The target is the small ribosomal subunit protein bS20 from Erysipelothrix sp., and the binder is a nanobody.

Target sequence: MAVIASRKKQVRKNVKKTHHNKHLKSSIRTNVNNFNNAVLANDTELAHQAYKEATKLLDKSVSKNVHNKNFVNRKKSALRKAYNELT

Starting nanobody: QVQLVESGGGLVQAGGSLRLSCAASGFSSSSEGLRWYRQAPGKEREWVAAINFRDSSTYYADSVKGRFTISRDNAKNTVYLQMNSLKPEDTAVYYCNVIEFDDETGITQYWGQGTQVTVSA

The predicted pose of the binder on its target:
């Protein structure tokens, strides 16, 4: 009884964590795509907003153990270089 | 290395149409989209239109919306700019530009040599 209930609670936590991590990865992808589209469309205001949001979500992904620090650092560096070339 | 060749420019009367082509070679999976720019004498280069290679989304400068249409022929690695209802203000050298986003270097851009469009009154 207690073991089955504890196992069921752990499964619900794992599903919720998986959904949160999937949403965070999807949000990062969305904001990176928004940035790339803003660059294509020569929309510097939208590019700035998407750059800030993608950077914030990338940092959050490290603290949530969704992405490793090296991946995030490379991605942020590339985004910053791309953003600086616009401004 | 991406190589770009524009064609289809020429002399046309106001109200007329032209279709520009940008033939590309050496596209990689990193190529994200193609932009058209134009530059009139004594002016800065002006963004005109773009197409996203991933989802085929299109974008236009306000000055050309409703008159210009960007499209892609994937089989030929060619992007077109259909220019209708041309105005003397559209007179410029038109350039295609390919953007690659890279996780290490940021943006890499490739430019064609341009094609002249002249719209007479």
């Amino acid at each position: 009884m207690a073991v089955i209930a504890s196992r069921k609670k752990q499964v619900r936590k794992n599903v919720k964590k998986t959904h949160h991590n999937k949403h965070l990865k999807s949000s990062i992808r969305t904001n990176v795509n928004n940035f790339n589209n803003a660059v294509l469309a020569n929309d510097t205001e939208l590019a700035h907003q998407a750059y800030k949001e993608a950077t914030k979500l990338l940092d959050k992904s490290v603290s949530k153990n969704v992405h490793n620090k090296n991946f995030v650092n490379r991605k942020k560096s590339a985004l910053r270089k791309a953003y600086n070339e616009l401004t | 290395q991406v190589q770009l060749v524009e064609s289809g420019g020429g002399l046309v009367q106001a109200g007329g149409s032209l279709r520009l082509s940008c033939a590309a070679s050496g596209f990689s999976s990193s190529s994200e989209g193609l932009r058209w720019y134009r530059q009139a004498p004594g002016k800065e280069r002006e963004w005109v239109a773009a197409i996203n290679f991933r989802d085929s989304s299109t974008y236009y400068a306000d000055s050309v919306k409703g008159r210009f249409t960007i499209s892609r022929d994937n089989a030929k690695n060619t992007v077109y700019l259909q220019m209708n209802s041309l105005k003397p203000e559209d007179t410029a050298v038109y350039y295609c530009n390919v953007i690659e986003f890279d996780d290490e270097t940021g943006i890499t851009q490739y430019w064609g040599q341009g094609t002249q469009v002249t719209v007479s009154a």

The site is largely helical. One stretch of the target presents Asn36, Asn37, Val39, Leu40 and Ala41, and another presents Lys75, Lys81 and Ala82. Numbering runs sequentially along each chain, without an antibody scheme.

All structures and effects on binding come from a computer model, not from measurement. Every change is in the nanobody, and each candidate is compared with the template, the best design so far. Changes carry forward only when their candidate becomes the template.

## Candidate 1

What follows from Tyr59Leu and Asp103Leu? In CDR2, Tyr59 hydrogen-bonds to target Asn37 and rests against Ala41; in CDR3, Asp103 forms a salt bridge with target Lys75.

Prediction: Binding weakens. Both leucines still touch the target, but their hydrocarbon side chains cannot make those polar bonds, which may explain the loss.

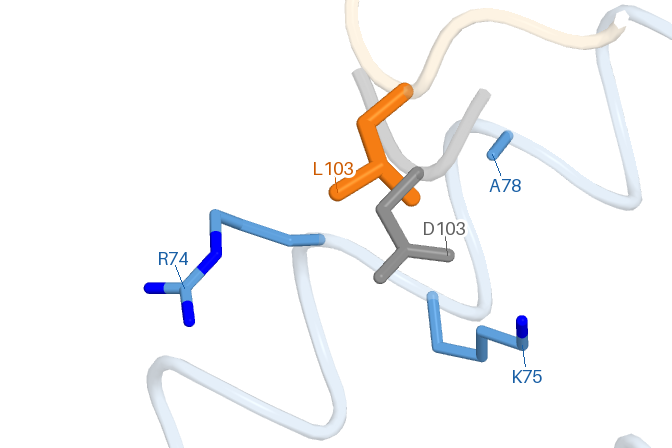
Asp103Leu near target Arg74, Lys75 and Ala78, with the old side chain gray, the new one orange and target residues blue. Dashes in these pictures mark polar contacts in a single prediction; the description keeps to bonds found in a majority of the models.

## Candidate 2

How do Ala50Gln and Glu104Tyr fare? Ala50 in CDR2 lies against target Leu40, and the backbone of Glu104 in CDR3 hydrogen-bonds to target Lys81.

Prediction: This candidate is far less likely to bind, and the model cannot place it reliably. Glutamine may crowd Leu40, though the tyrosine could also be responsible.

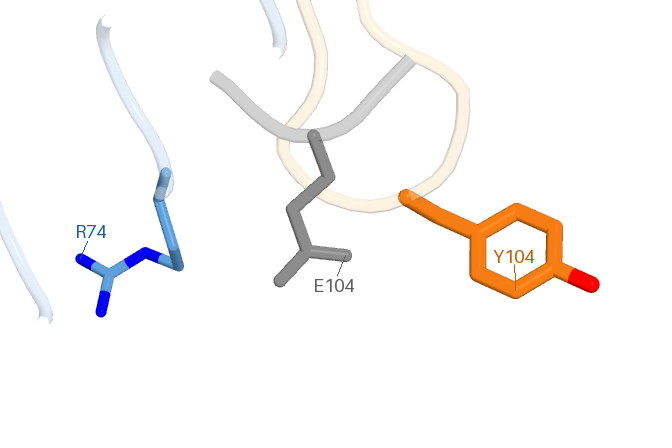
Glu104Tyr near target Arg74, overlaid on the template's pose.

## Candidate 3

What about Leu34Arg and Asn52Leu? Leu34 in CDR1 grazes target Leu40, while Asn52 in CDR2 touches it and hydrogen-bonds to target Asn37.

Prediction: Binding is about unchanged, and the template stays. Arg34 finds no lasting partner, and Leu52 meets Asn37 and Leu40 without the hydrogen bond. Added packing by the nanobody's Phe101 and Ile107 may offset the bonds lost here and at Trp47 and Tyr59.

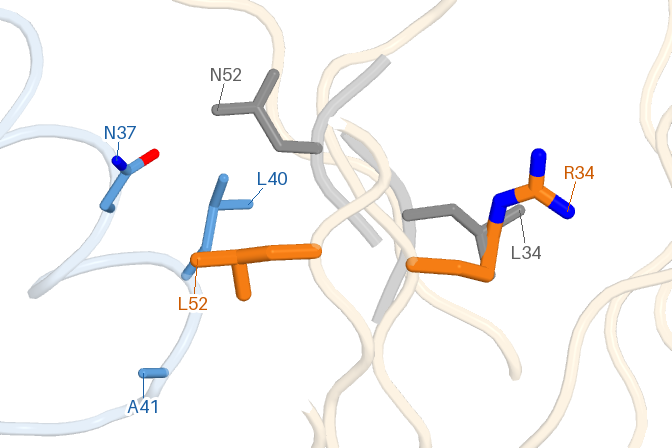
Asn52Leu and Leu34Arg with target Asn37, Leu40 and Ala41.

## Candidate 4

What do Tyr59Trp and Ile107Tyr do? Tyr59 contacts target Asn37 and Ala41, and Ile107 in CDR3 sits against target Val39 and Ala82.

Prediction: The pair is expected to strengthen binding and enters the template. Trp59 gives up the hydrogen bond to Asn37 but spans Asn37, Leu40 and Ala41. Tyr107 keeps isoleucine's partners, reaches target Phe35 and hydrogen-bonds to Asn36. The larger rings probably bury more surface, though their shares cannot be separated.

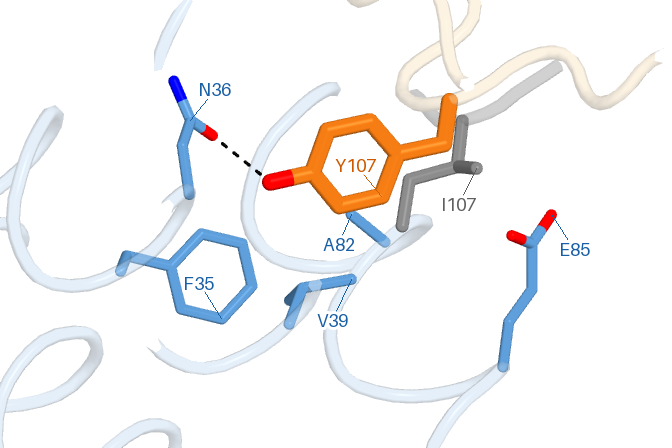
Ile107Tyr with target Phe35, Asn36, Val39, Ala82 and Glu85.

## Candidate 5

Where do Asp55Thr and Asp103Gly lead? Asp55 in CDR2 has no regular target partner, while Asp103 pairs with target Lys75.

Prediction: By the model, binding becomes more likely, and this is the new template. Thr55 stays clear of the target and Gly103 only brushes target Phe71, so the old salt bridge appears dispensable. Glycine may let CDR3 settle differently: Ile99 regains target Leu40, and Tyr107 now lies along target Ala78, Lys81, Ala82 and Glu85.

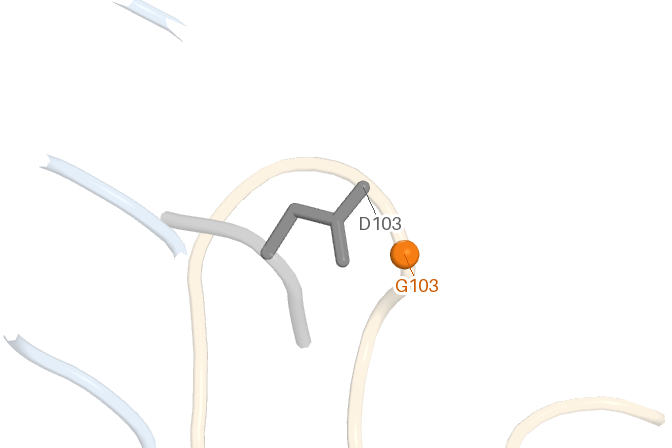
Asp103Gly with the earlier binder overlaid on the new pose and no target residue near enough to draw.

## Candidate 6

What happens with Trp59Tyr and Tyr107Leu? Trp59 covers target Asn37, Leu40 and Ala41; Tyr107 runs from target Ala78 to Glu85, its backbone bonding to Lys81.

Prediction: Binding weakens sharply. Tyr59 retains only Ala41 and Leu107 only Ala82, suggesting that the smaller side chains leave both patches poorly covered.

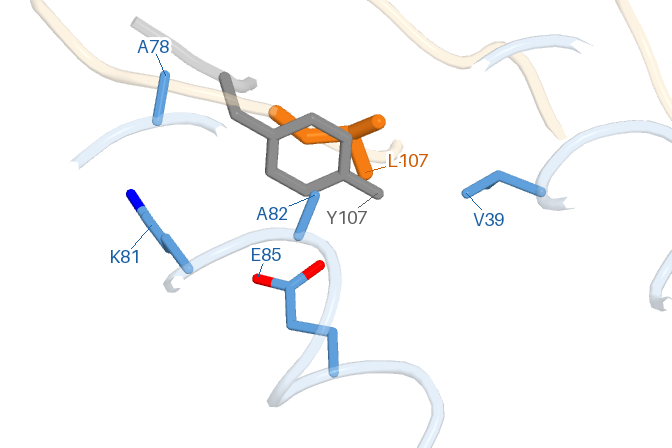
Tyr107Leu with target Val39, Ala78, Lys81, Ala82 and Glu85.

## Candidate 7

How does the model judge Ser31Val in CDR1 and Ser57Gly in CDR2? Neither serine touches the target consistently.

Prediction: The candidate is less likely to bind. Neither replacement engages the target, and the nanobody's Phe101 loses target Ala78. The contacts offer no clear explanation.

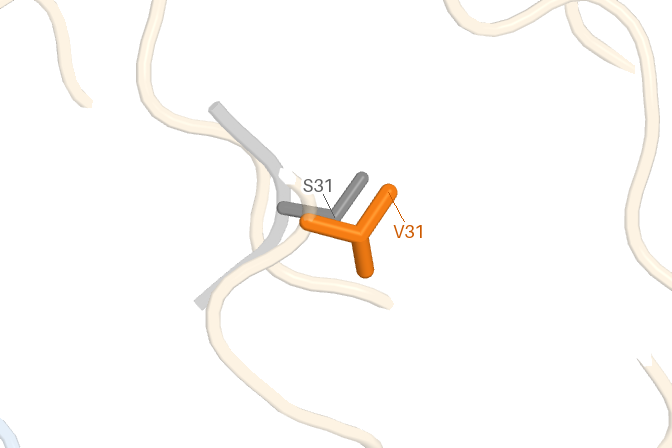
Ser31Val, with no target residue near enough to draw.

## Candidate 8

What comes of Phe101Lys and Glu104Asp in CDR3? Phe101 nestles against target Asn36, Ala78 and Ala82, and the Glu104 backbone bonds to target Arg74.

Prediction: Much weaker binding is expected. Lys101 has no stable contact, Asp104 skims target Lys75, and Tyr107 loses most of its packing. A charged, flexible chain is probably a poor substitute for a ring beside these alanines.

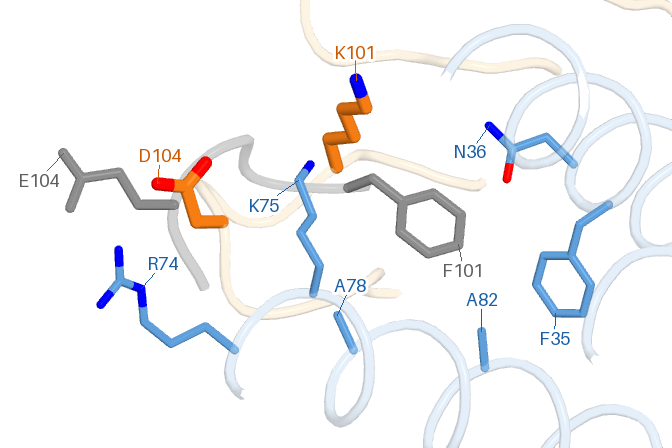
Phe101Lys and Glu104Asp with target Asn36, Arg74, Lys75, Ala78 and Ala82.

## Candidate 9

What is the effect of Trp59Phe and Gln109Arg? Trp59 lies across target Asn37, Leu40 and Ala41, and Gln109 in CDR3 hydrogen-bonds to target Glu85.

Prediction: The pair greatly weakens binding. Arg109 forms a salt bridge with Glu85, but Phe59 reaches only Ala41. A single ring seems unable to replace tryptophan's fused pair, although the arginine may also carry a cost.

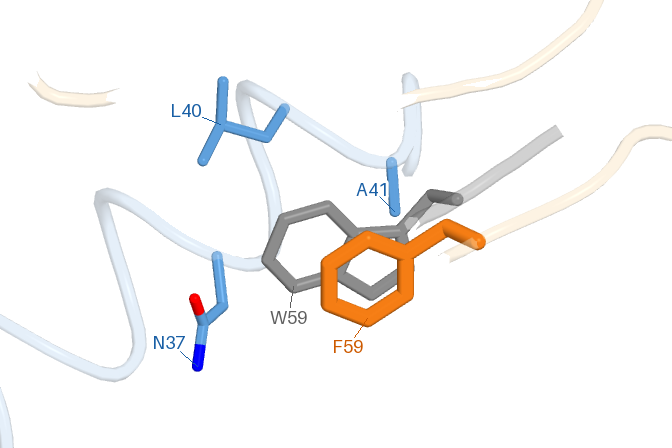
Trp59Phe with target Asn37, Leu40 and Ala41.

## Candidate 10

And Ala50Met with Gly106Val? Ala50 adjoins target Leu40, while Gly106 in CDR3 grazes target Ala78.

Prediction: Binding is far less likely, with no dependable pose. Both larger replacements of Ala50 share this result, hinting at limited room beside Leu40, though valine might also strain CDR3.

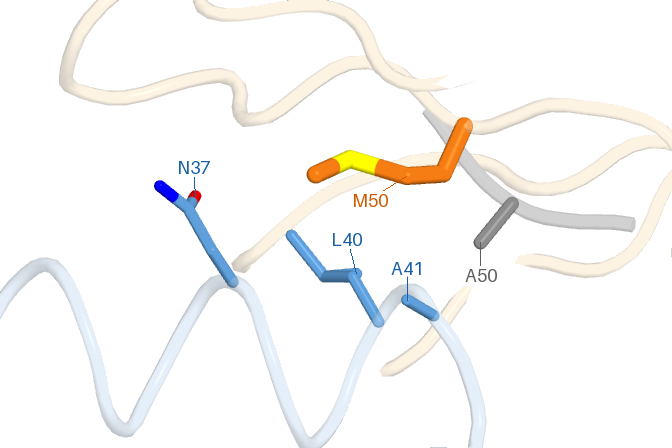
Ala50Met with target Asn37, Leu40 and Ala41.

## Candidate 11

How do Asn52Asp and Gly106Arg compare with the template? Asn52 bonds to target Asn37 and touches Leu40; Gly106 lies just within reach of target Ala78.

Prediction: They weaken binding. Asp52 keeps only Leu40, Trp59 also loses Asn37, and Arg106 finds no partner. A charge beside the nonpolar Leu40 may be costly, since leucine at 52 also lacked the hydrogen bond without an overall penalty.

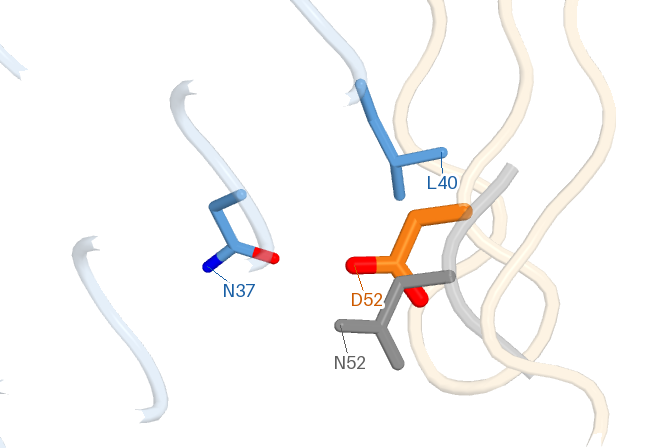
Asn52Asp with target Asn37 and Leu40.

## Candidate 12

What do Tyr107Trp and Gln109Arg bring? Tyr107 lines target Ala78, Lys81, Ala82 and Glu85, and Gln109 bonds to Glu85.

Prediction: The model expects a large loss of binding. Arg109 again pairs with Glu85, while Trp107 touches only target Val39 and Ala82. Shape may matter more than size at 107, but arginine, common to both candidates with this salt bridge, remains a suspect.

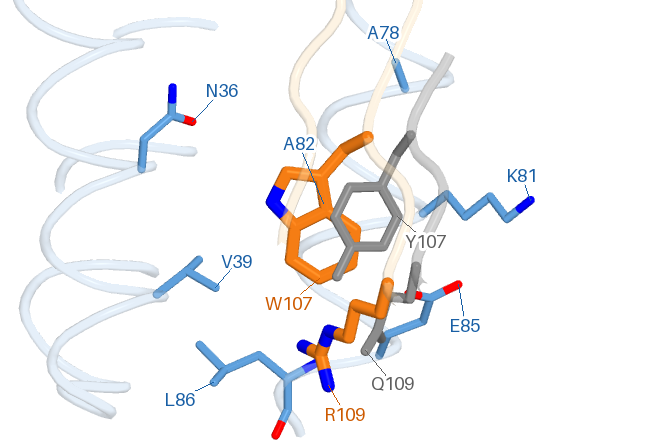
Tyr107Trp and Gln109Arg with target Val39, Ala78, Lys81, Ala82 and Glu85.

## Candidate 13

What results from Thr105Ala and Tyr107Leu? Thr105 in CDR3 has no lasting contact, while Tyr107 follows the target helix from Ala78 to Glu85.

Prediction: Binding weakens. Ala105 brushes target Lys81, Leu107 meets only target Val39 and Ala82, and Gln109 loses its bond to Glu85. Reduced coverage is the likely cause. The drop is milder than in candidate 6, consistent with Trp59 being retained here.

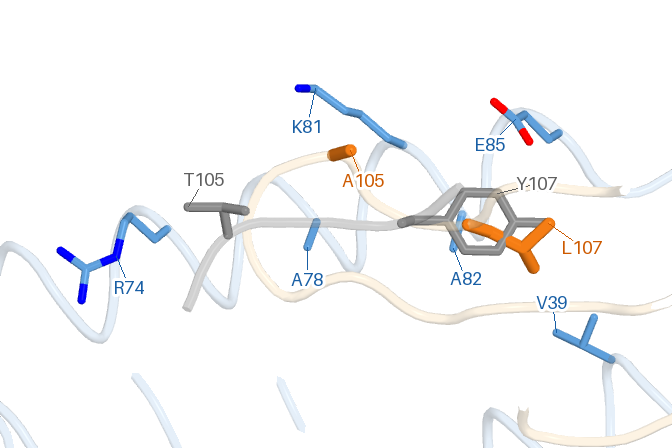
Tyr107Leu and Thr105Ala with target Val39, Ala78, Lys81, Ala82 and Glu85.

## Candidate 14

How do Glu32Asp and Ile99Val turn out? Glu32 in CDR1 hydrogen-bonds to target Asn36, and Ile99 in CDR3 presses on target Leu40.

Prediction: Binding strengthens, and both changes join the template. Asp32 leaves the target and Val99 scarcely reaches Leu40. However, Phe101 trades target Ala78 for Val39 and Leu40, and the nanobody's Asp102 forms a salt bridge with target Lys75. The shorter side chains may make room for their neighbours to fit better.

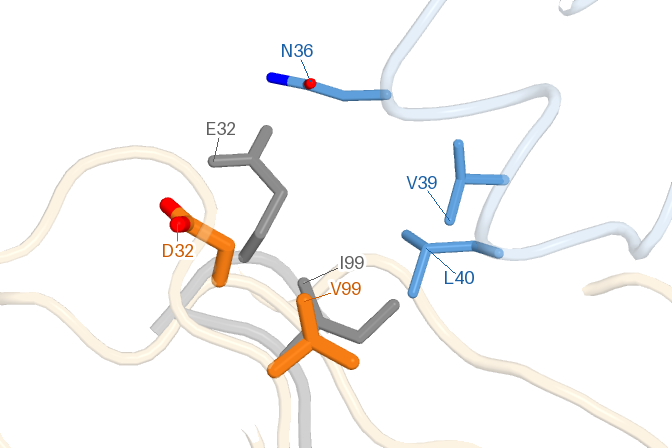
Ile99Val and Glu32Asp with target Asn36, Val39 and Leu40.

## Candidate 15

What about Trp59Val and Val99Phe? Trp59 spans target Asn37, Leu40 and Ala41, and Val99 is at the edge of Leu40.

Prediction: This candidate is much less likely to bind. Val59 keeps only Ala41. Phe99 reaches target Val39, but Phe101 loses Leu40 and Asp102 its salt bridge. Both changes probably leave Leu40 less enclosed.

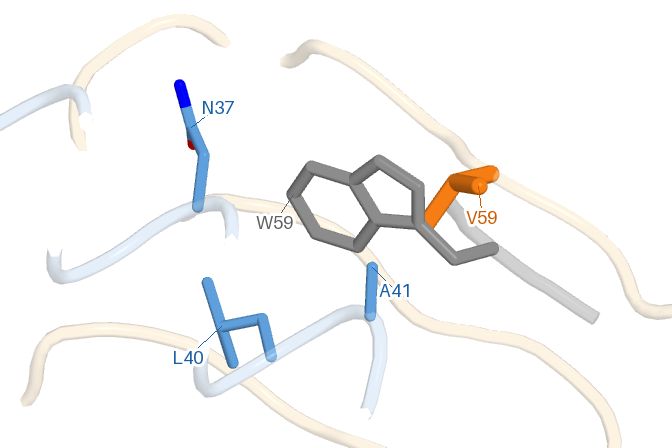
Trp59Val with target Asn37, Leu40 and Ala41.

## Candidate 16

Where do Arg35Tyr and Gly106Tyr take the design? Arg35 in CDR1 leans on target Leu40 and forms a salt bridge with Glu85; Gly106 skims target Ala78.

Prediction: Binding weakens greatly, and no trustworthy pose emerges. Tyrosine cannot supply arginine's charge, which may remove a link between the target's helices, though bulk at 106 could contribute.

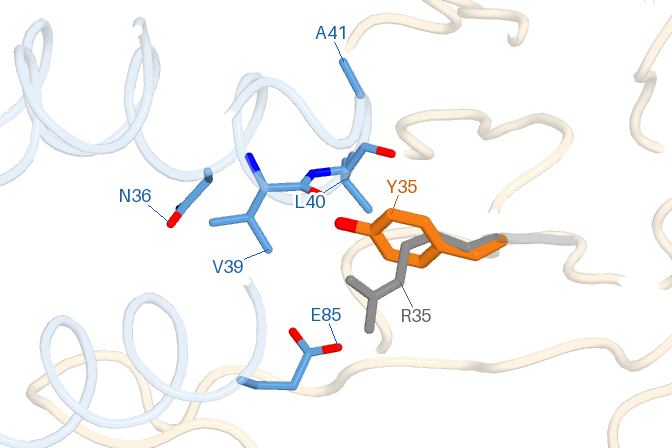
Arg35Tyr with target Val39, Leu40 and Glu85, overlaid on the template's pose.

## Candidate 17

What follows from Gly33Leu and Tyr107Ile? Gly33 in CDR1 grazes target Leu40. Tyr107 covers its usual stretch, hydrogen-bonding to target Lys81 through its backbone and now also to Glu85.

Prediction: The chance of binding falls steeply, and the pose is uncertain. Leucine may crowd Leu40, while isoleucine lacks tyrosine's ring and hydroxyl.

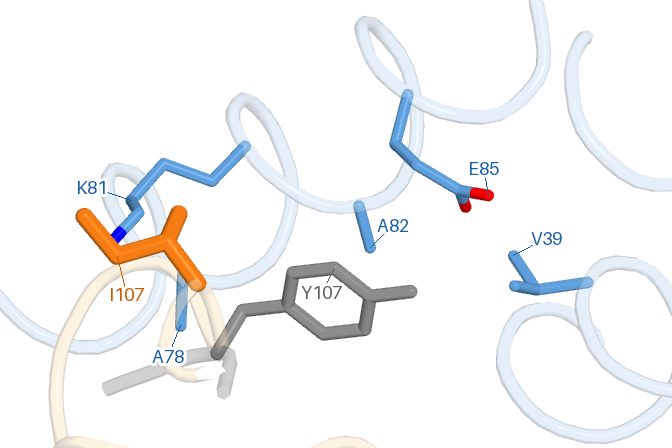
Tyr107Ile with target Ala78, Lys81, Ala82 and Glu85, overlaid on the template's pose.

## Candidate 18

How do Gly106Tyr and Tyr107His fare? Gly106 brushes target Ala78, and Tyr107 engages target Ala78, Lys81, Ala82 and Glu85.

Prediction: Far weaker binding is expected. Tyr106 touches Ala82, but His107 holds no steady contact. A ring one position earlier apparently cannot make up for the lost coverage.

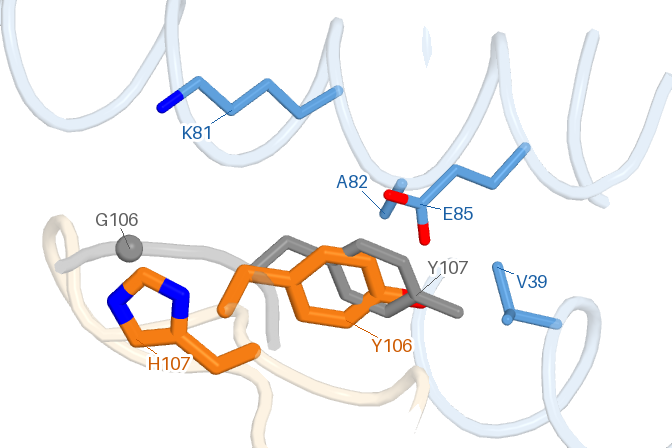
Tyr107His and Gly106Tyr with target Val39, Lys81, Ala82 and Glu85, the earlier binder overlaid on the new pose.

## What the target favors

The best design is candidate 14, carrying Glu32Asp, Asp55Thr, Tyr59Trp, Ile99Val, Asp103Gly and Ile107Tyr. It is predicted to bind far more strongly than the start, with a confidently modelled interface.

Final nanobody: QVQLVESGGGLVQAGGSLRLSCAASGFSSSSDGLRWYRQAPGKEREWVAAINFRTSSTWYADSVKGRFTISRDNAKNTVYLQMNSLKPEDTAVYYCNVVEFDGETGYTQYWGQGTQVTVSA

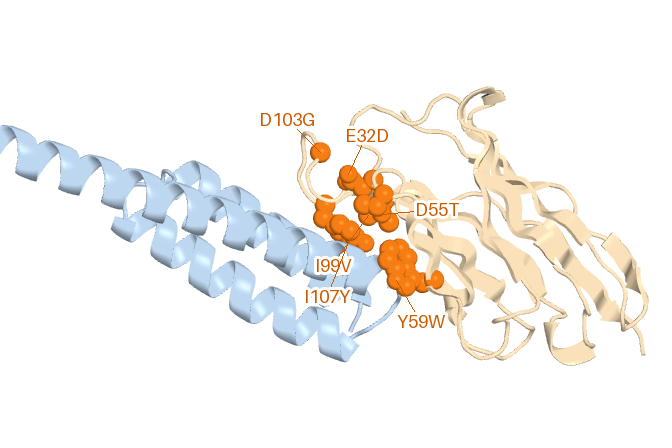
The final complex, target pale blue and nanobody pale orange, with side chains that differ from the start as orange spheres.

Because changes came in pairs, individual roles are inferred. The predictions favor enclosing target Leu40 with the nanobody's Arg35, a small Ala50, a neutral Asn52, a broad Trp59 and an aromatic Phe101, while framework Trp47 hydrogen-bonds to its backbone. Along the other helix they favor tyrosine at 107, which offers a ring for Ala78 and Ala82 and a hydroxyl suited to Glu85. Nanobody Arg35 and Asp102 complement the charges of target Glu85 and Lys75.

The predictions discourage smaller residues at 59, substitutes for Tyr107, a charge at 52 or 101, and added bulk at 33, 50, 99 or 106. They also give no support to trading Gln109 for arginine, even though that adds a salt bridge.